Client: The target is a bacterial DUF3168 domain-containing protein: MSYRNQSESAMAAYLQEKVGVPVLVGLRDEVKSMPCVVVSFVSAQENPPDTGNMDIQMQIMVQSQIDEEGAPGALDVHEATVSEIDTALGSELLPSINQAGDSFHYFGKQEQSGPDRELQDMVVSEMFTITFAAALGDF

The starting minibinder is: SMSDEEVIEELKRLIRENPDSRIFIFFNLIFVLDAIRRKNKGEISEEEARRKIEKIMDSVKAEILAANN

Structure prediction before any mutation:
Amino acid sequence: MSYRNQSESAMAAYLQEKVGVPVLVGLRDEVKSMPCVVVSFVSAQENPPDTGNMDIQMQIMVQSQIDEEGAPGALDVHEATVSEIDTALGSELLPSINQAGDSFHYFGKQEQSGPDRELQDMVVSEMFTITFAAALGDF
Amino acid sequence: SMSDEEVIEELKRLIRENPDSRIFIFFNLIFVLDAIRRKNKGEISEEEARRKIEKIMDSVKAEILAANN
Repeated sequence: MSYRNQSESAMAAYLQEKVGVPVLVGLRDEVKSMPCVVVSFVSAQENPPDTGNMDIQMQIMVQSQIDEEGAPGALDVHEATVSEIDTALGSELLPSINQAGDSFHYFGKQEQSGPDRELQDMVVSEMFTITFAAALGDF
Repeated sequence: SMSDEEVIEELKRLIRENPDSRIFIFFNLIFVLDAIRRKNKGEISEEEARRKIEKIMDSVKAEILAANN
């Protein structure tokens, strides 16, 4: 399976347990209703080169329709969903990854960008950008 | 049953042995570490963490089987 399929399916499954709206996989799933969460793979590259260690970048987007065609209270659900994603990534998952404990000697750190809000055509989108520093060395 | 360290080492072994699924396994290793951390902080019970980890390990094994068949 591609890096895209592997990362998107794993993260989408994780986030679906954290939010009450549909979690969709990037370009493969059609957006059938909003609010929704869209999980997208961005890139994977070795860093440093030739080490087997990978920087994996992903984007998590919350999308909502806020005009008359959107559900009543859609903005409230949108803001709640953004908060749930922020908690799941920043308060739960990120500290777990970045805490290098004696019992769990493994891999690098996770980075998270805050949400970026953009309004176009009565749809609001909030974006999280996450980089996983994965110590996947060859043995 | 496996200790926390044994689960982590098994997942690392599976990453080495299954290069076509290593990213999927890596993300699930992260989810195991999250369950362990929350258990050690008392945010979830040992039984709840065990159930989460077992579900994750079953998912990883199913993915590896599907990728190899």

Consultant: Every structure and binding outcome here comes from computation rather than measurement.

Client: The first variant changes binder Phe24 to Gln and Leu33 to Phe, in helix 2. Phe24 touches target Gln6 and Ala10, and Leu33 meets target Phe104.

Consultant: Together they are predicted to weaken binding greatly. No reliable complex emerges, and either edit could be responsible.

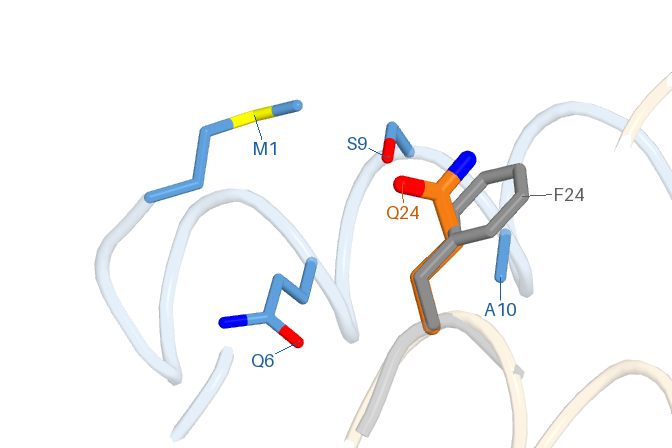
Phe24 to Gln overlaid on the earlier pose, with the old side chain gray, the new orange, and target residues including Gln6 and Ala10 blue. Dashes in these pictures mark polar contacts in a single prediction; the description keeps to bonds found in a majority of the models.

Client: And Phe24 to Gln alone?

Consultant: Predicted binding again falls sharply, with no dependable pose. A polar amide probably cannot replace the ring against target Ala10.

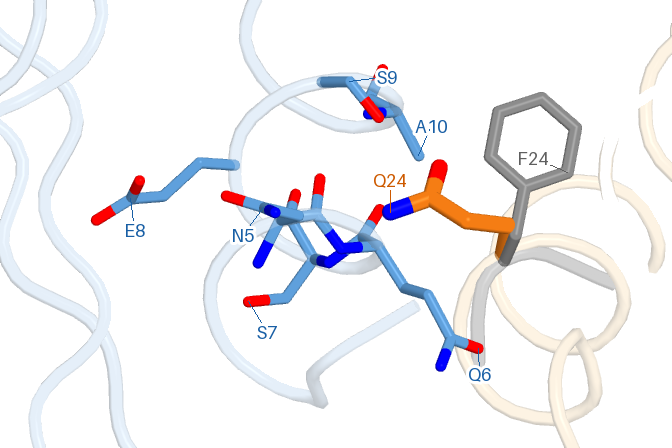
Phe24 to Gln on the earlier pose, near target Gln6 and Ala10.

Client: What about binder Phe26 to Glu? The ring rests on target Ala134 and Leu136.

Consultant: Expect much weaker binding. The binder's placement becomes uncertain, plausibly because burying a charge against nonpolar residues is costly.

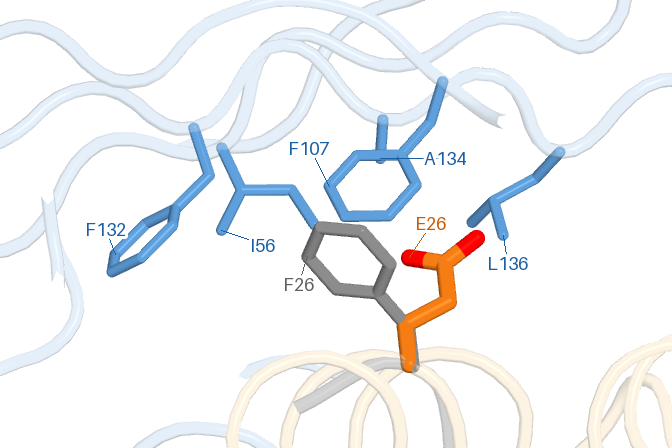
Phe26 to Glu on the earlier pose, near target Ala134 and Leu136.

Client: Binder Phe31 lies against target Ala10, Tyr14 and Leu93. How does Phe31 to Ala fare?

Consultant: It is predicted to weaken binding severely, leaving no convincing complex. A methyl group likely leaves the ring's space unfilled.

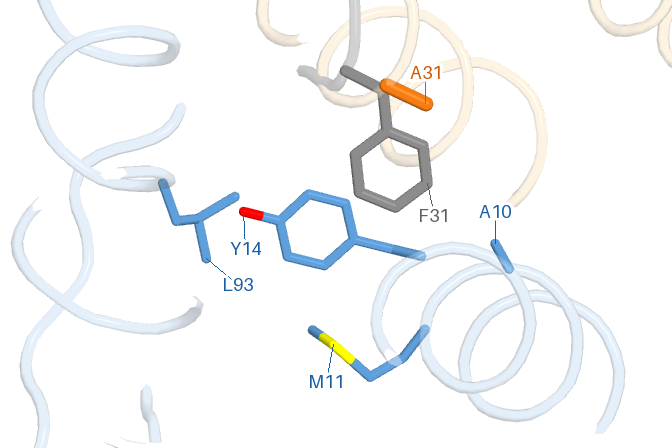
Phe31 to Ala beside target Ala10, Tyr14 and Leu93.

Client: Take Arg16 to Met in helix 1 and Arg37 to Lys in helix 2. Arg16 touches target Phe139; Arg37 touches target Pro95 and Ser96.

Consultant: Modelled binding is far weaker. Without a trustworthy pose, the contacts cannot say why.

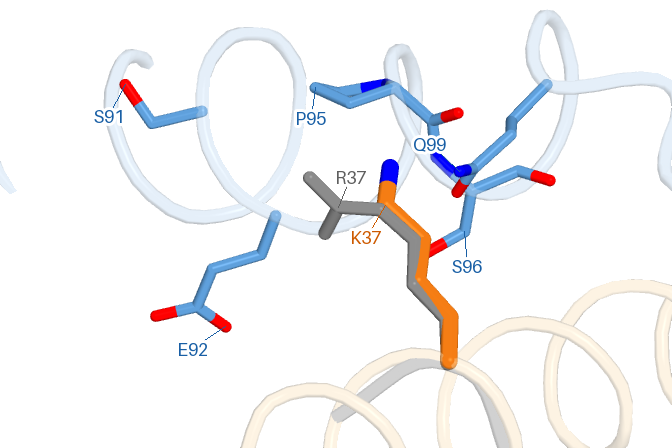
Arg37 to Lys on the earlier pose, near target Pro95 and Ser96.

Client: And Ile30 to Leu, midway along helix 2, where isoleucine contacts target Leu93, Ile97 and Phe132?

Consultant: That is predicted to strengthen binding greatly, and it becomes the working design. Leu30 keeps target Ile97 and Phe132 and trades Leu93 for Phe107, while binder Arg38 settles against target Glu92. Branching farther from the backbone may suit this hydrophobic patch.

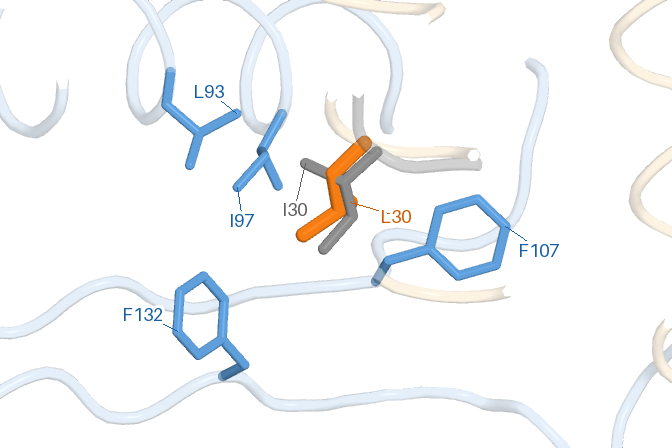
Ile30 to Leu among target Leu93, Ile97, Phe107 and Phe132.

Client: Binder Leu33 now meets target Ala100, Phe104 and Phe107. What does Leu33 to Met do?

Consultant: It weakens predicted binding, so leucine stays. Methionine only grazes target Ser96 and Gln99, and binder Ile8 loses target Phe104. The flexible chain seems to fill this spot less well.

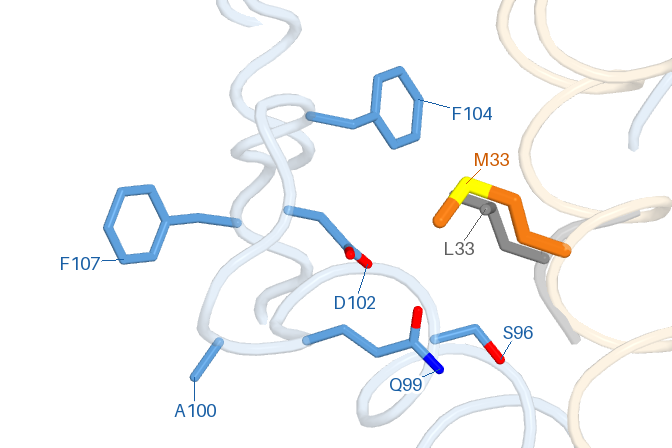
Leu33 to Met near target Ser96, Gln99, Phe104 and Phe107.

Client: Consider Phe26 to Val with Phe27 to Gln. Phe26's target partners include Ala134 and Leu136; Phe27 nestles among target Ser7, Ala10, Met11, Ile56, Met58 and Phe132.

Consultant: A large loss of binding is predicted, with no settled pose. Removing both rings probably strips the interface's hydrophobic core, though their shares are unknown.

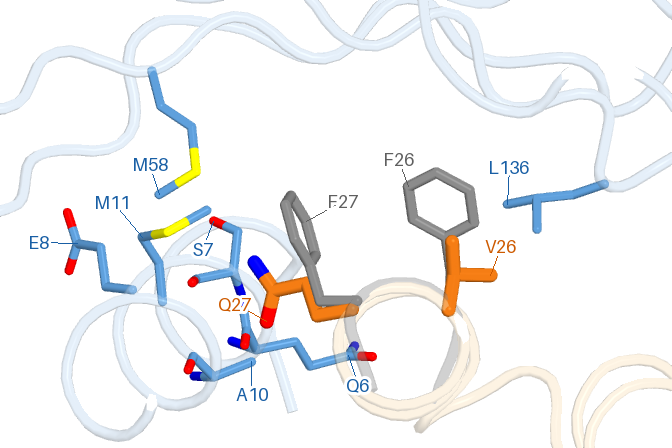
Phe26 to Val and Phe27 to Gln on the earlier pose, near target Met11, Met58 and Leu136.

Client: What of binder Lys12 to Leu with Leu29 to Ile? Both original residues touch target Phe139, and Lys12 also reaches target Phe104.

Consultant: The pair is predicted to weaken binding drastically. No credible complex is available to explain it.

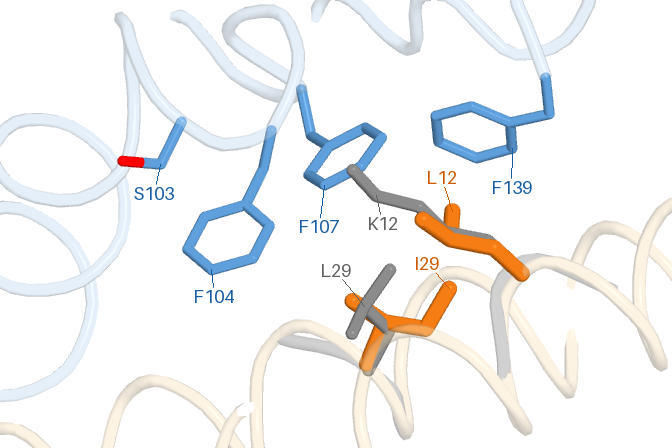
Lys12 to Leu and Leu29 to Ile on the earlier pose, near target Phe104 and Phe139.

Client: And Arg16 to Phe with Lys55 to Ile? Arg16 leans on target Phe139, while Lys55, in helix 3, forms a salt bridge with target Glu17.

Consultant: Computed binding drops steeply, and the pose is unresolved. Isoleucine cannot make that bridge, but the position 16 edit may matter too.

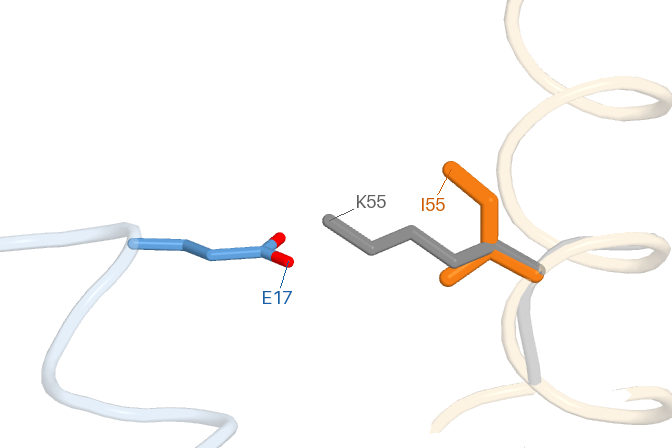
Lys55 to Ile on the earlier pose, near target Glu17.

Client: How about binder Ile23 to Glu with Glu63 to Arg? Ile23 contacts target Tyr3, Gln6, Ser7 and Ile56; Glu63 touches target Met1.

Consultant: Binding is expected to be much weaker, with no clear placement. Burying charge at position 23 is a plausible cause, but neither edit is isolated.

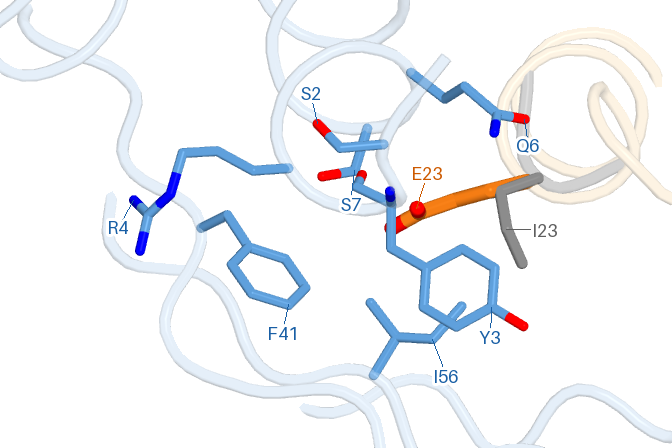
Ile23 to Glu on the earlier pose, near target Tyr3, Gln6 and Ile56.

Client: What about Phe24 to Glu? Besides covering target Gln6 and Ala10, Phe24 makes a backbone hydrogen bond to that glutamine.

Consultant: This is predicted to weaken binding substantially. Glu24 touches target Tyr3 and Gln6 but loses Ala10 and the hydrogen bond. Binder Asp20 and Arg22 lose bonds to target Gln6 and Tyr3, respectively, suggesting the ring helps seat the start of helix 2.

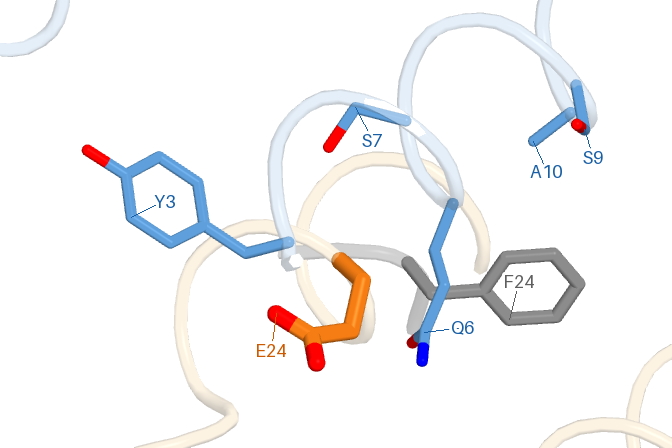
Phe24 to Glu beside target Tyr3, Gln6 and Ala10.

Client: And the opposite charge there, Phe24 to Lys?

Consultant: Far weaker binding is predicted, without a reliable pose. Since amide, acid and base all lose, the site probably needs nonpolar bulk.

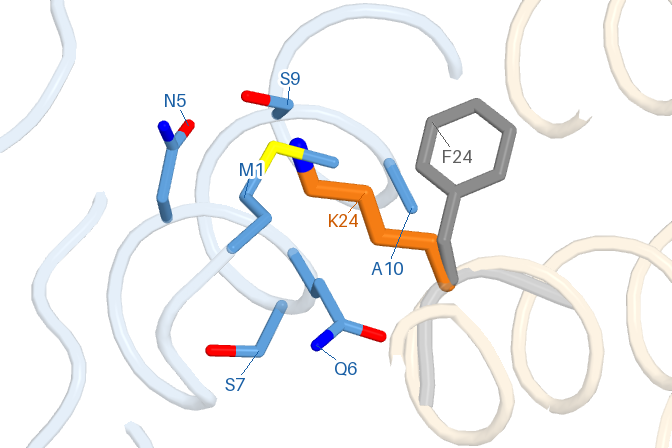
Phe24 to Lys on the earlier pose, near target Gln6 and Ala10.

Client: Take Ser21 to Val with Val32 to Ala. Ser21, in the loop before helix 2, brushes target Gln6; Val32 has no persistent target contact.

Consultant: They are predicted to strengthen binding, and both join the working design. Val21 only skims target Met1 and Gln6, and Ala32 still lacks a steady partner. Binder Asp34 gains packing against target Leu93 and Ser96, so the benefit may be indirect, and neither edit can claim it alone.

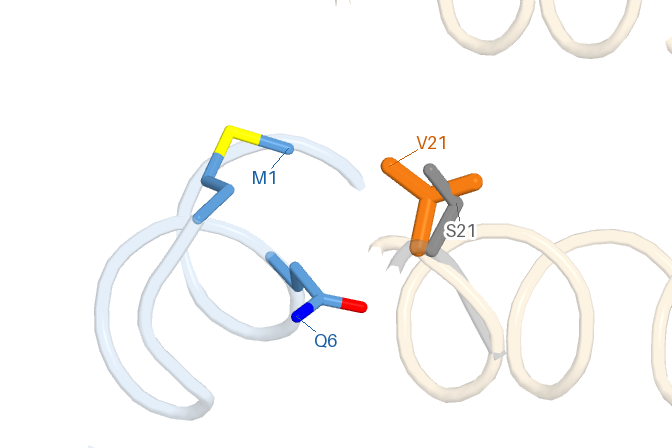
Ser21 to Val beside target Met1 and Gln6.

Client: What about Val21 to Asn with Leu30 to Ile? Val21 has those light contacts, and Leu30 meets target Ile97, Phe107 and Phe132.

Consultant: Predicted binding weakens greatly. Asn21 stays peripheral, while Ile30 regains target Leu93 but loses both phenylalanines. The earlier single edit points to position 30, though asparagine may contribute.

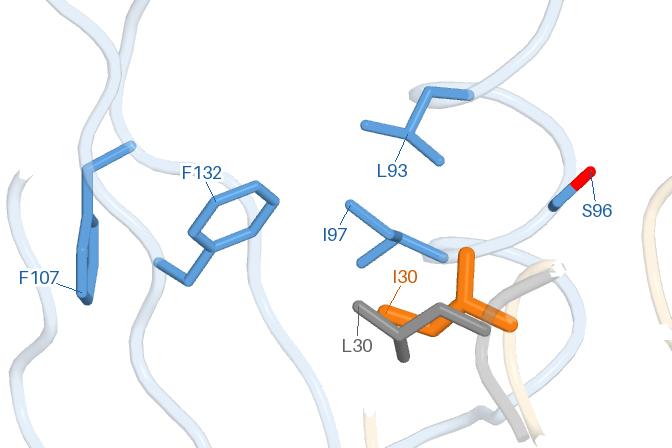
Leu30 to Ile among target Leu93, Ile97, Phe107 and Phe132.

Client: And binder Phe27 to Tyr, in the pocket containing target Met11, Ile56, Met58 and Phe132?

Consultant: One added hydroxyl is predicted to weaken binding severely. No firm pose results; the pocket likely lacks room or a hydrogen-bond partner for it.

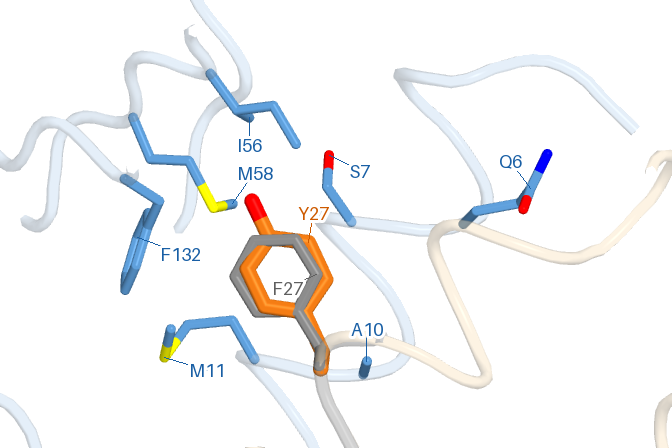
Phe27 to Tyr on the earlier pose, near target Met11, Ile56, Met58 and Phe132.

Client: Consider Val21 to Thr with Phe26 to Ile. Val21 grazes target Met1 and Gln6; Phe26 covers target Phe107, Ala134 and Leu136.

Consultant: Modelled binding suffers heavily. Thr21 just brushes target Gln6, and Ile26 keeps target Ala134 and Leu136 but swaps Phe107 for Phe104. Binder Ile23 loses target Ile56. The ring's shape may matter beyond its hydrophobicity, although the paired edit leaves that open.

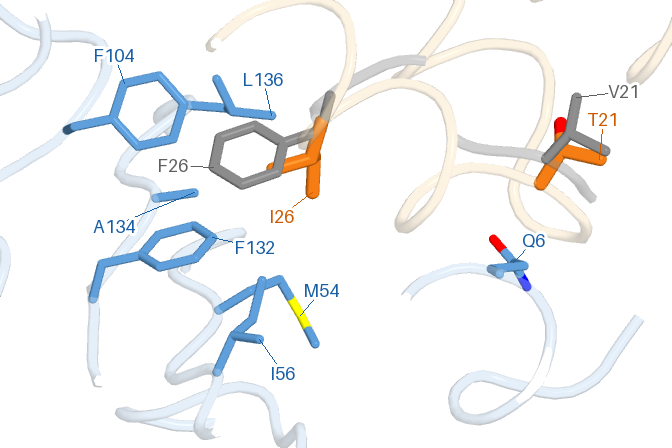
Val21 to Thr and Phe26 to Ile near target Gln6, Phe104, Ala134 and Leu136.

Client: What does binder Asp34 to Ser do? The aspartate hydrogen-bonds to target Tyr14 and Ser96 and sits against target Glu92 and Leu93.

Consultant: It is predicted to strengthen binding and enters the working design. Ser34 keeps target Leu93 and hydrogen-bonds to the backbone of target Glu92, while binder Arg37 bonds to the backbone of target Ser91. Relieving repulsion between two carboxylates probably outweighs the lost bonds.

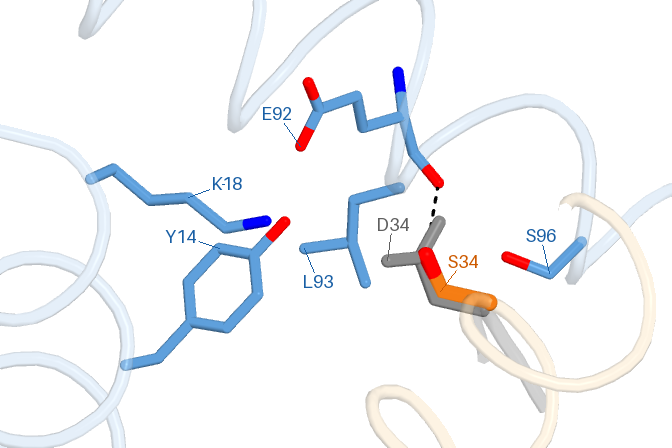
Asp34 to Ser near target Tyr14, Glu92, Leu93 and Ser96.

Client: Which design is best overall?

Consultant: The one carrying Ser21 to Val, Ile30 to Leu, Val32 to Ala and Asp34 to Ser, predicted to bind far more strongly than the start: SMSDEEVIEELKRLIRENPDVRIFIFFNLLFALSAIRRKNKGEISEEEARRKIEKIMDSVKAEILAANN

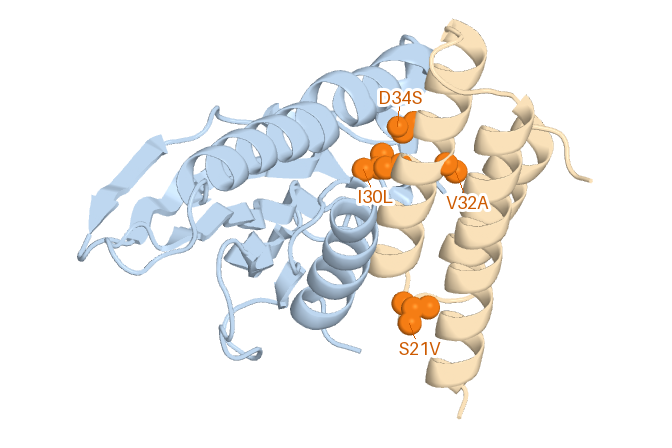
The final complex, with the target pale blue, the binder pale orange and side chains that differ from the start as orange spheres.

Client: So what does this target want from a binder?

Consultant: The predictions favor a closely fitted hydrophobic face on helix 2. That means phenylalanine at binder positions 24, 26, 27 and 31, with Phe27 in the pocket around target Met11 and Met58, and leucine at 30 and 33. Beside target Glu92, they prefer small, neutral serine to aspartate at position 34.

The best design also keeps binder Ile23 against target Tyr3, binder Lys12, Arg16 and Leu29 around target Phe139, binder Arg37 by target Pro95, and binder Lys55 paired with target Glu17. Support for these, as for binder Val21 and Ala32, comes only from paired edits.

The predictions argue against charged, polar or much smaller replacements for the rings. Even mild changes deserve caution, since tyrosine at 27, isoleucine at 30 and methionine at 33 all give weaker predicted binding.